The starting design is a 120-residue nanobody that sits against helices, strands and loops of its target, a DUF2283 domain-containing protein from Alphaproteobacteria.

Target sequence: MAIYRVREVKFIETEGGHVKLKPLREYERESSDAASVIAEVSRFFEMELSSPKALDVVDFDEVIVLDEKGDVIARFGVADFWEKEWNAVAAKGDVAHPLARSA

Starting design: QLQLVESGGGLVQAGGSMRLSCAASGTTPNQPLGWHRQAPGKQRELVARILRLVTYYDDSVKGRFTISRDNTKNTVYLQMNSLKVEDTAVYYCAALARSIEDGGPPSLYWGQGTQVTVSS

Backbone model:
């Protein structure tokens, strides 16, 4: 059994235009298997971002999973999630939300 | 209610610069916003997208265009430098939003667009 850390982070712009990660919250997950922790975090991440109010309440930019050595073993980006949604909707074109049609 | 109103388009010489603005009332800081463009006879194409500090650019504009967002004004900008004739298009502001009532597929909401014309 090993203890994995699940960390929610926010991107902060510093002077000079660099981006820092600000830790917001951290959770521990005990498991014998890193892959099962990653899968659990992935499912929870998608459930949270798929909720009707996610655009209003999600305050983190990324969720990272760390092993006991402190090495990052998975990353889940909020922008990556919404990029997939944006691309899927844009590929449908005007059907879902057409521009005003001329006669 | 979500409203997207573009401004700042017009006529500009090749090599020139222009800044587009989109007043994005009814949006939150967490909503992805972006710009698409449509040239005559072509399909609408993604130009740039922003979510908080994460940006995306189409390869044809990378290094020339910059998307930015002012959440205190609910406004997204597109700074266009080193403009080329092939940048001529109607530019549309877009926002990705979900229905409040369910977790169904999200939708893109569009403005009416602003014309950018780059003359040689």
């Amino acid at each position: 059994m090993a203890i994995y850390r699940v960390r929610e982070v926010k991107f902060i712009e510093t002077e000079g235009g660099h981006v820092k990660l600000k830790p917001l919250r951290e959770y521990e997950r005990e498991s014998s298997d890193a892959a099962s922790v990653i899968a659990e975090v992935s499912r929870f991440f998608e459930m949270e971002l798929s909720s009707p109010k996610a655009l209003d309440v999600v305050d983190f930019d990324e969720v990272i999973v760390l092993d006991e050595k402190g090495d990052v073993i998975a990353r889940f980006g909020v922008a990556d999630f919404w990029e997939k949604e944006w691309n899927a909707v844009a590929a449908k074109g005007d059907v879902a939300h057409p521009l005003a049609r001329s006669a | 209610q979500l409203q997207l109103v573009e401004s700042g388009g017009g006529l500009v010489q090749a090599g020139g610069s222009m800044r587009l603005s989109c007043a994005a009332s009814g949006t939150t800081p967490n909503q992805p916003l972006g710009w698409h463009r449509q040239a005559p006879g072509k399909q609408r194409e993604l130009v740039a997208r922003i979510l908080r500090l994460v940006t995306y650019y189409d390869d044809s504009v990378k290094g020339r265009f910059t998307i930015s967002r002012d959440n205190t004004k609910n406004t997204v900008y597109l700074q266009m430098n080193s403009l080329k004739v092939e940048d001529t298009a109607v530019y549309y502001c877009a926002a990705l939003a979900r229905s409040i009532e369910d977790g169904g597929p999200p939708s893109l909401y569009w403005g009416q667009g602003t014309q950018v014309t780059v003359s040689s």

All structures and binding outcomes here are computational estimates, and none has been measured. Numbering runs sequentially along each chain rather than by an antibody scheme, and residues belong to the binder unless assigned to the target.

Pro32, His36, Leu46, Arg49, Ala94, Leu96 and Leu108 gather around target Trp86, with Arg49 also forming a salt bridge to target Glu83. In CDR2, Leu51, Leu53 and Val54 cover a surface that includes target Phe11, Val78 and Ala79.

The first candidate changes Leu96 to Phe in CDR3, where leucine rests against target Trp82 and Trp86. Predicted affinity is flat, so the starting design remains the parent sequence. The ring keeps both contacts and adds target Glu85. Arg98 gains a salt bridge to that glutamate while Arg52 loses some contacts, and these shifts may offset one another.

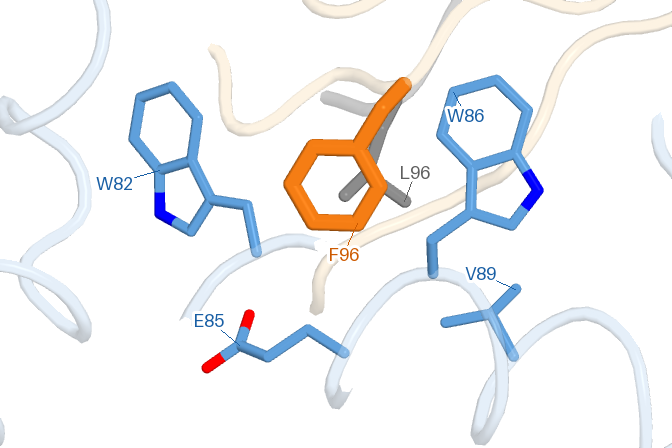
Leu96 to Phe, with the old side chain in gray, the new one in orange, and target Trp82, Glu85, Trp86 and Val89 in blue. Each close-up shows one of several predicted models, with close polar atoms joined by dashes; the discussion ignores those that don't recur across predictions.

Ser99 to Asp alters a CDR3 residue with no consistent target contact. The sequence containing it is predicted to bind about as tightly, and is set aside. Aspartate finds no partner either, which probably explains the indifference.

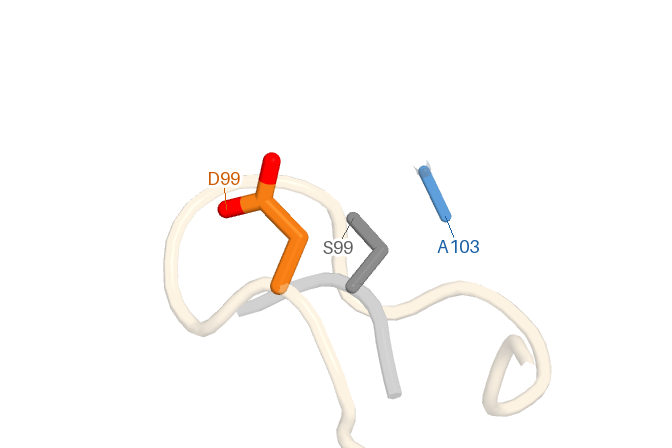
Ser99 to Asp, shown with target Ala103.

Arg52 to Tyr replaces a CDR2 arginine that forms a salt bridge with target Asp61, hydrogen-bonds to the backbone of target Val58 and Phe60, and lies near the like charge of target Lys10. This substitution is expected to make binding far weaker, and is dropped. No reliable placement of the binder emerges, so contacts cannot explain the loss, though a rigid ring may fit poorly here.

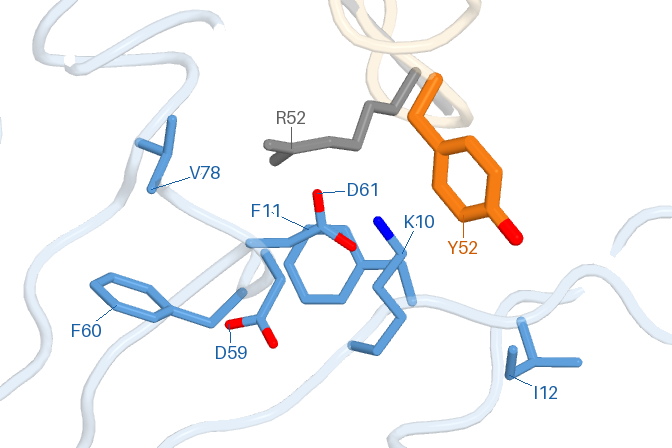
Arg52 to Tyr, with target Lys10, Phe11, Phe60 and Asp61.

Next, Leu51 to Tyr changes the neighboring residue, which lies on target Val78 and Ala79. Predicted affinity rises sharply, and this candidate becomes the parent sequence. Tyrosine keeps both contacts and reaches target Trp82, although Arg52 packs less closely with target Asp61. The aromatic ring probably covers this hydrophobic helical surface more fully than leucine can.

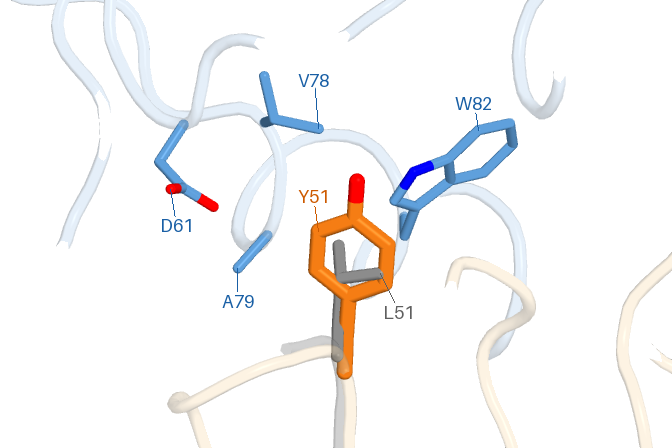
Leu51 to Tyr, with target Asp61, Val78, Ala79 and Trp82.

Ser107 to Asp places a negative charge where CDR3 only grazes target Val89. The resulting sequence is predicted to bind with unchanged tightness, and serine stays. Aspartate makes the same marginal contact, apparently too little to matter.

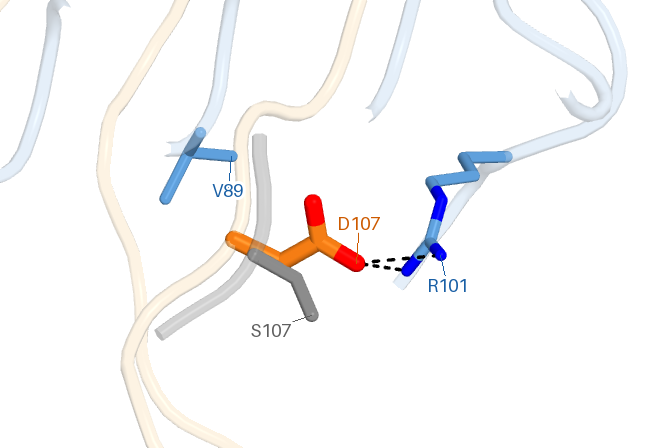
Ser107 to Asp, with target Val89 and Arg101.

Gly103 to Ile adds a branched side chain where CDR3 brushes target Pro52. The addition is expected to leave binding much the same, and is not kept. Isoleucine only skims target Ser50 and Pro52, so it probably buries little surface.

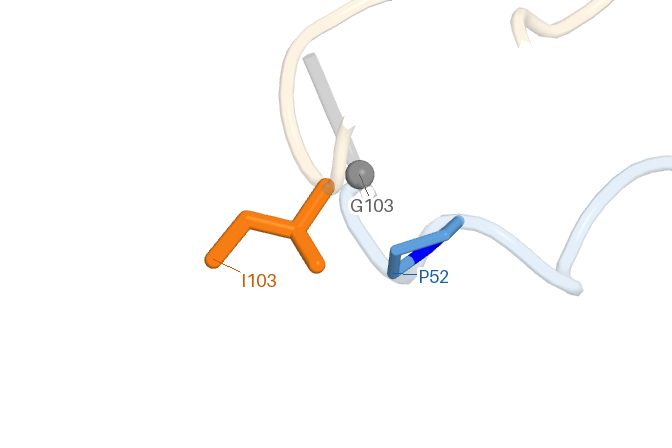
Gly103 to Ile, shown with target Pro52.

Ser107 to Arg tries a positive charge at the light contact with target Val89. Computed affinity stays level, and the parent sequence stands. Arginine extends toward target Asp94 but forms no salt bridge, suggesting that this position is too peripheral for either charge to count.

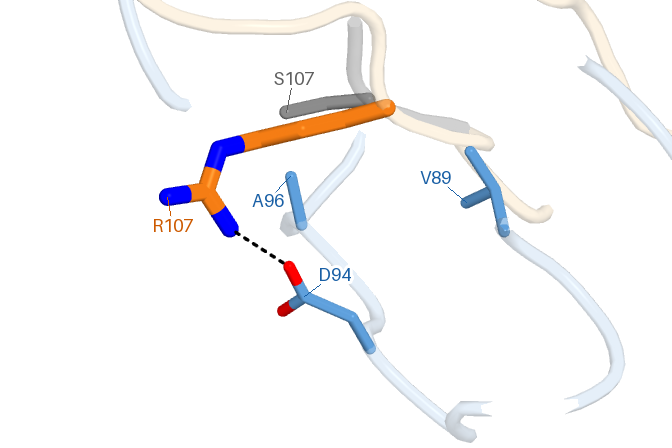
Ser107 to Arg, with target Val89, Asp94 and Ala96.

Leu108 to Val shortens a CDR3 side chain lying against target Trp86, Val89 and Ala90. The sequence containing valine is predicted to bind more tightly and becomes the parent sequence. Valine keeps the first two contacts, and His36 loses a hydrogen bond to target Trp86. Meanwhile Pro32 meets target Leu55, and Tyr56 gains packing against target Ala79 and a hydrogen bond to the backbone of target Asp80. The smaller residue may let the whole binder settle more favorably.

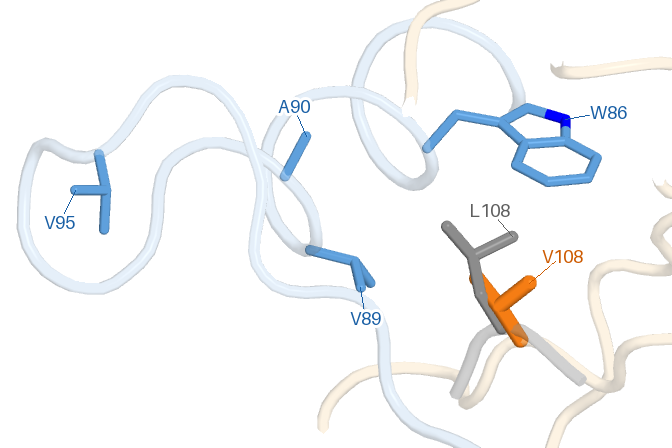
Leu108 to Val, with target Trp86, Val89, Ala90 and Val95.

Arg52 to Gly removes the side chain that pairs with target Asp61 and sits near target Lys10. Binding is expected to be about the same, and arginine is retained. Glycine makes no lasting contact, Tyr51 shifts from target Val78 toward target Glu83 and Trp86, and Tyr56 loses its recent gains. The salt bridge thus appears dispensable, and the earlier tyrosine probably suffers from its own shape more than from the absence of arginine.

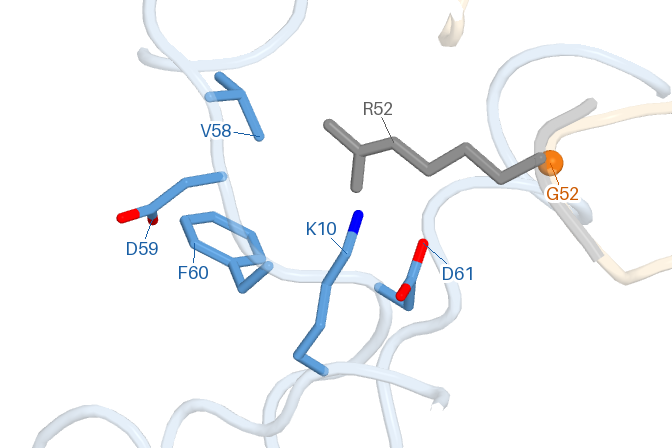
Arg52 to Gly, with target Lys10, Val58, Phe60 and Asp61.

Gly103 to Gln puts a polar side chain on a residue that now lightly touches target Ser50. Predicted affinity holds steady, so glycine stays. Glutamine merely brushes target Pro52 and, like isoleucine, seems to find little to grip.

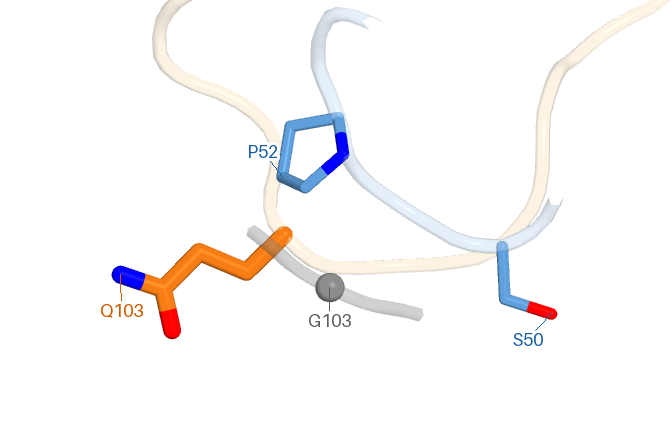
Gly103 to Gln, with target Ser50 and Pro52.

Ala94 to Leu enlarges a CDR3 residue that sits against target Trp86. This sequence is predicted to bind more loosely, and is discarded. Leucine still contacts the tryptophan, but framework His36 no longer does. The extra bulk probably crowds a space that a methyl group already fills well.

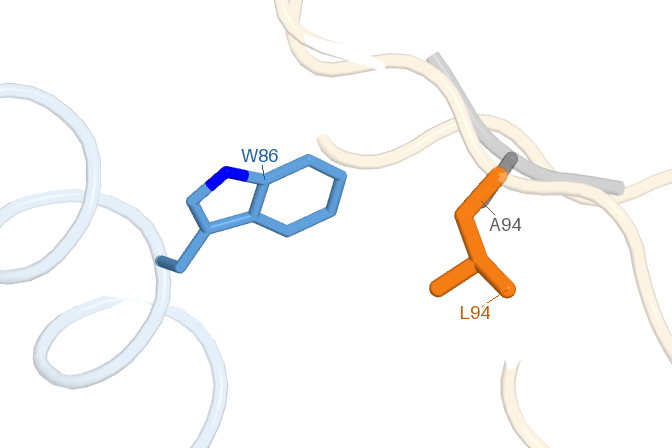
Ala94 to Leu, shown with target Trp86.

Pro106 to Leu replaces a CDR3 proline resting on target Glu85. The substitution is expected to tighten binding, and it joins the parent sequence. Leucine keeps the same partner, while Pro32 leaves target Leu55 and Arg98 loses its contact with target Ser50 and its salt bridge to target Glu85. These contacts do not explain the gain, though releasing proline's backbone constraint may help the loop fit.

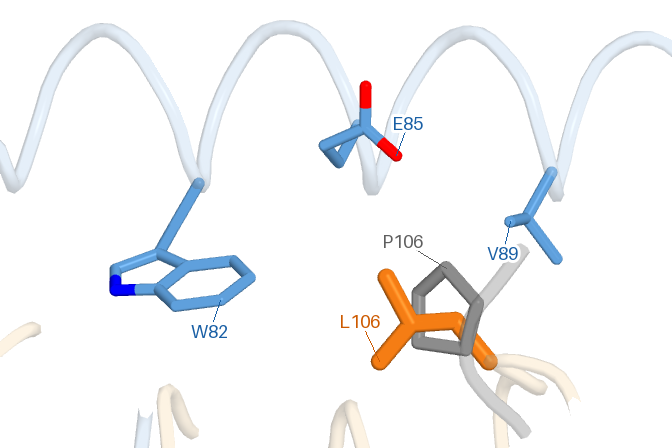
Pro106 to Leu, with target Trp82, Glu85 and Val89.

In CDR1, Thr28 to Asn changes a residue without a regular target partner. Modelled affinity is flat, and threonine remains. Asparagine hydrogen-bonds to target Asp56, and Pro32 regains target Leu55. A hydrogen bond at the rim may do little more than replace one with water.

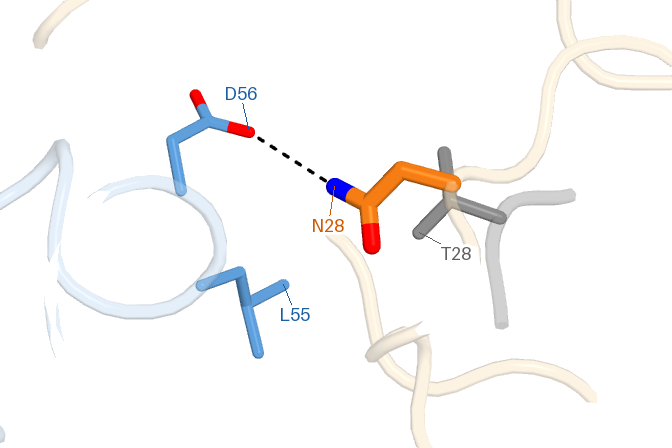
Thr28 to Asn, with target Leu55 and Asp56.

Ala94 to Ile exchanges the methyl group against target Trp86 for a beta-branched side chain. The sequence containing it is predicted to bind less tightly, so alanine stays. Isoleucine keeps the contact, and new ones appear elsewhere, including Leu2 with target Leu99 and Trp110 with target Pro98. Since both larger residues fare worse, limited room beside the tryptophan is the likely cause.

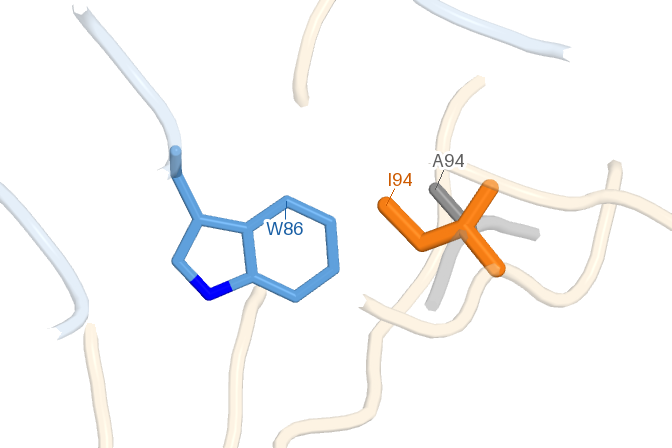
Ala94 to Ile, shown with target Trp86.

Asp102 to Leu removes a CDR3 charge that lies against target Lys53 and near the like charge of target Asp56. The change is expected to make little difference to binding, and is not adopted. Leucine has no stable contact, while Leu53 picks up target Val19. Lost attraction and relieved repulsion may roughly cancel.

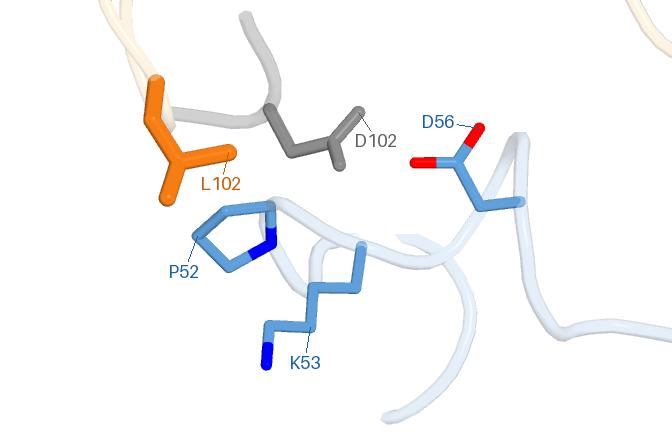
Asp102 to Leu, with target Pro52, Lys53 and Asp56.

Ile100 to Val trims a CDR3 side chain that makes no persistent contact. Predicted affinity is essentially unchanged, and isoleucine stays. Valine is equally unengaged, so the missing carbon probably costs the interface nothing.

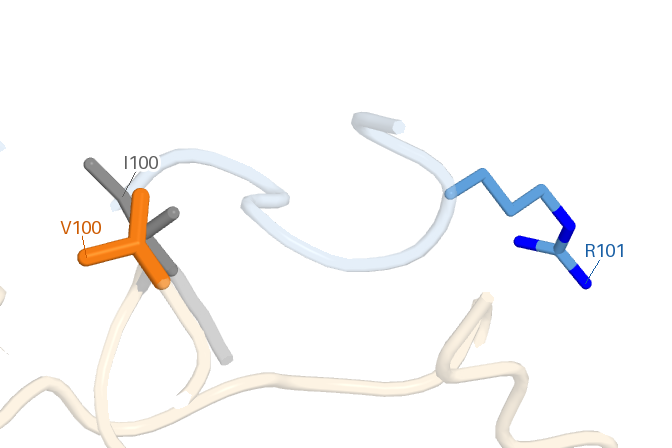
Ile100 to Val, shown with target Arg101.

Tyr51 to Phe removes the hydroxyl from the ring lying on target Val78, Ala79 and Trp82. This sequence is predicted to bind about as tightly as the parent sequence, which keeps its tyrosine. Phenylalanine preserves the same contacts, suggesting that the ring itself supplies the advantage over leucine.

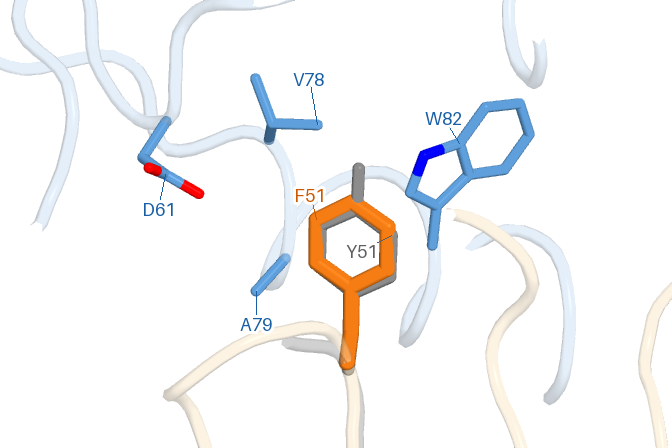
Tyr51 to Phe, with target Asp61, Val78, Ala79 and Trp82.

The best design of the series carries Leu51 to Tyr, Leu108 to Val and Pro106 to Leu. Its interface is modelled with confidence, and its predicted binding is far better than that of the starting design.

Final sequence: QLQLVESGGGLVQAGGSMRLSCAASGTTPNQPLGWHRQAPGKQRELVARIYRLVTYYDDSVKGRFTISRDNTKNTVYLQMNSLKVEDTAVYYCAALARSIEDGGPLSVYWGQGTQVTVSS

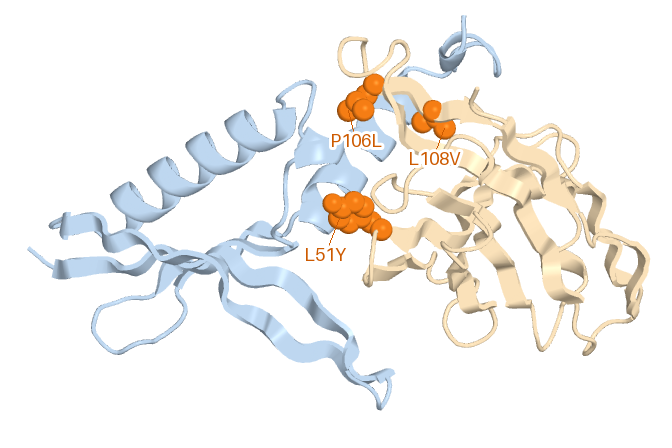
The whole final complex, with the target in pale blue, the binder in pale orange and the substituted side chains as orange spheres.

Against this target, the predictions favor a closely fitted, largely hydrophobic surround for target Trp86, supplied by Pro32, His36, Arg49, Ala94, Leu96 and Val108. Size matters here: alanine is preferred to leucine or isoleucine at binder position 94, and valine to leucine at 108. They also favor an aromatic ring at 51 that spans target Val78, Ala79 and Trp82, and leucine over proline at 106. Arg49 pairs with target Glu83, Leu53 and Val54 cover target Phe11, and Tyr56 hydrogen-bonds to target Asp80, although no candidate tests these positions.

The substitutions to avoid are bulky residues at binder position 94 and tyrosine at 52, where arginine and glycine both serve. Those tried at peripheral positions 28, 99, 100, 102, 103 and 107 bring no predicted benefit, so the predictions favor refining the fit against the target's helical surface over adding charges or hydrogen bonds at the rim.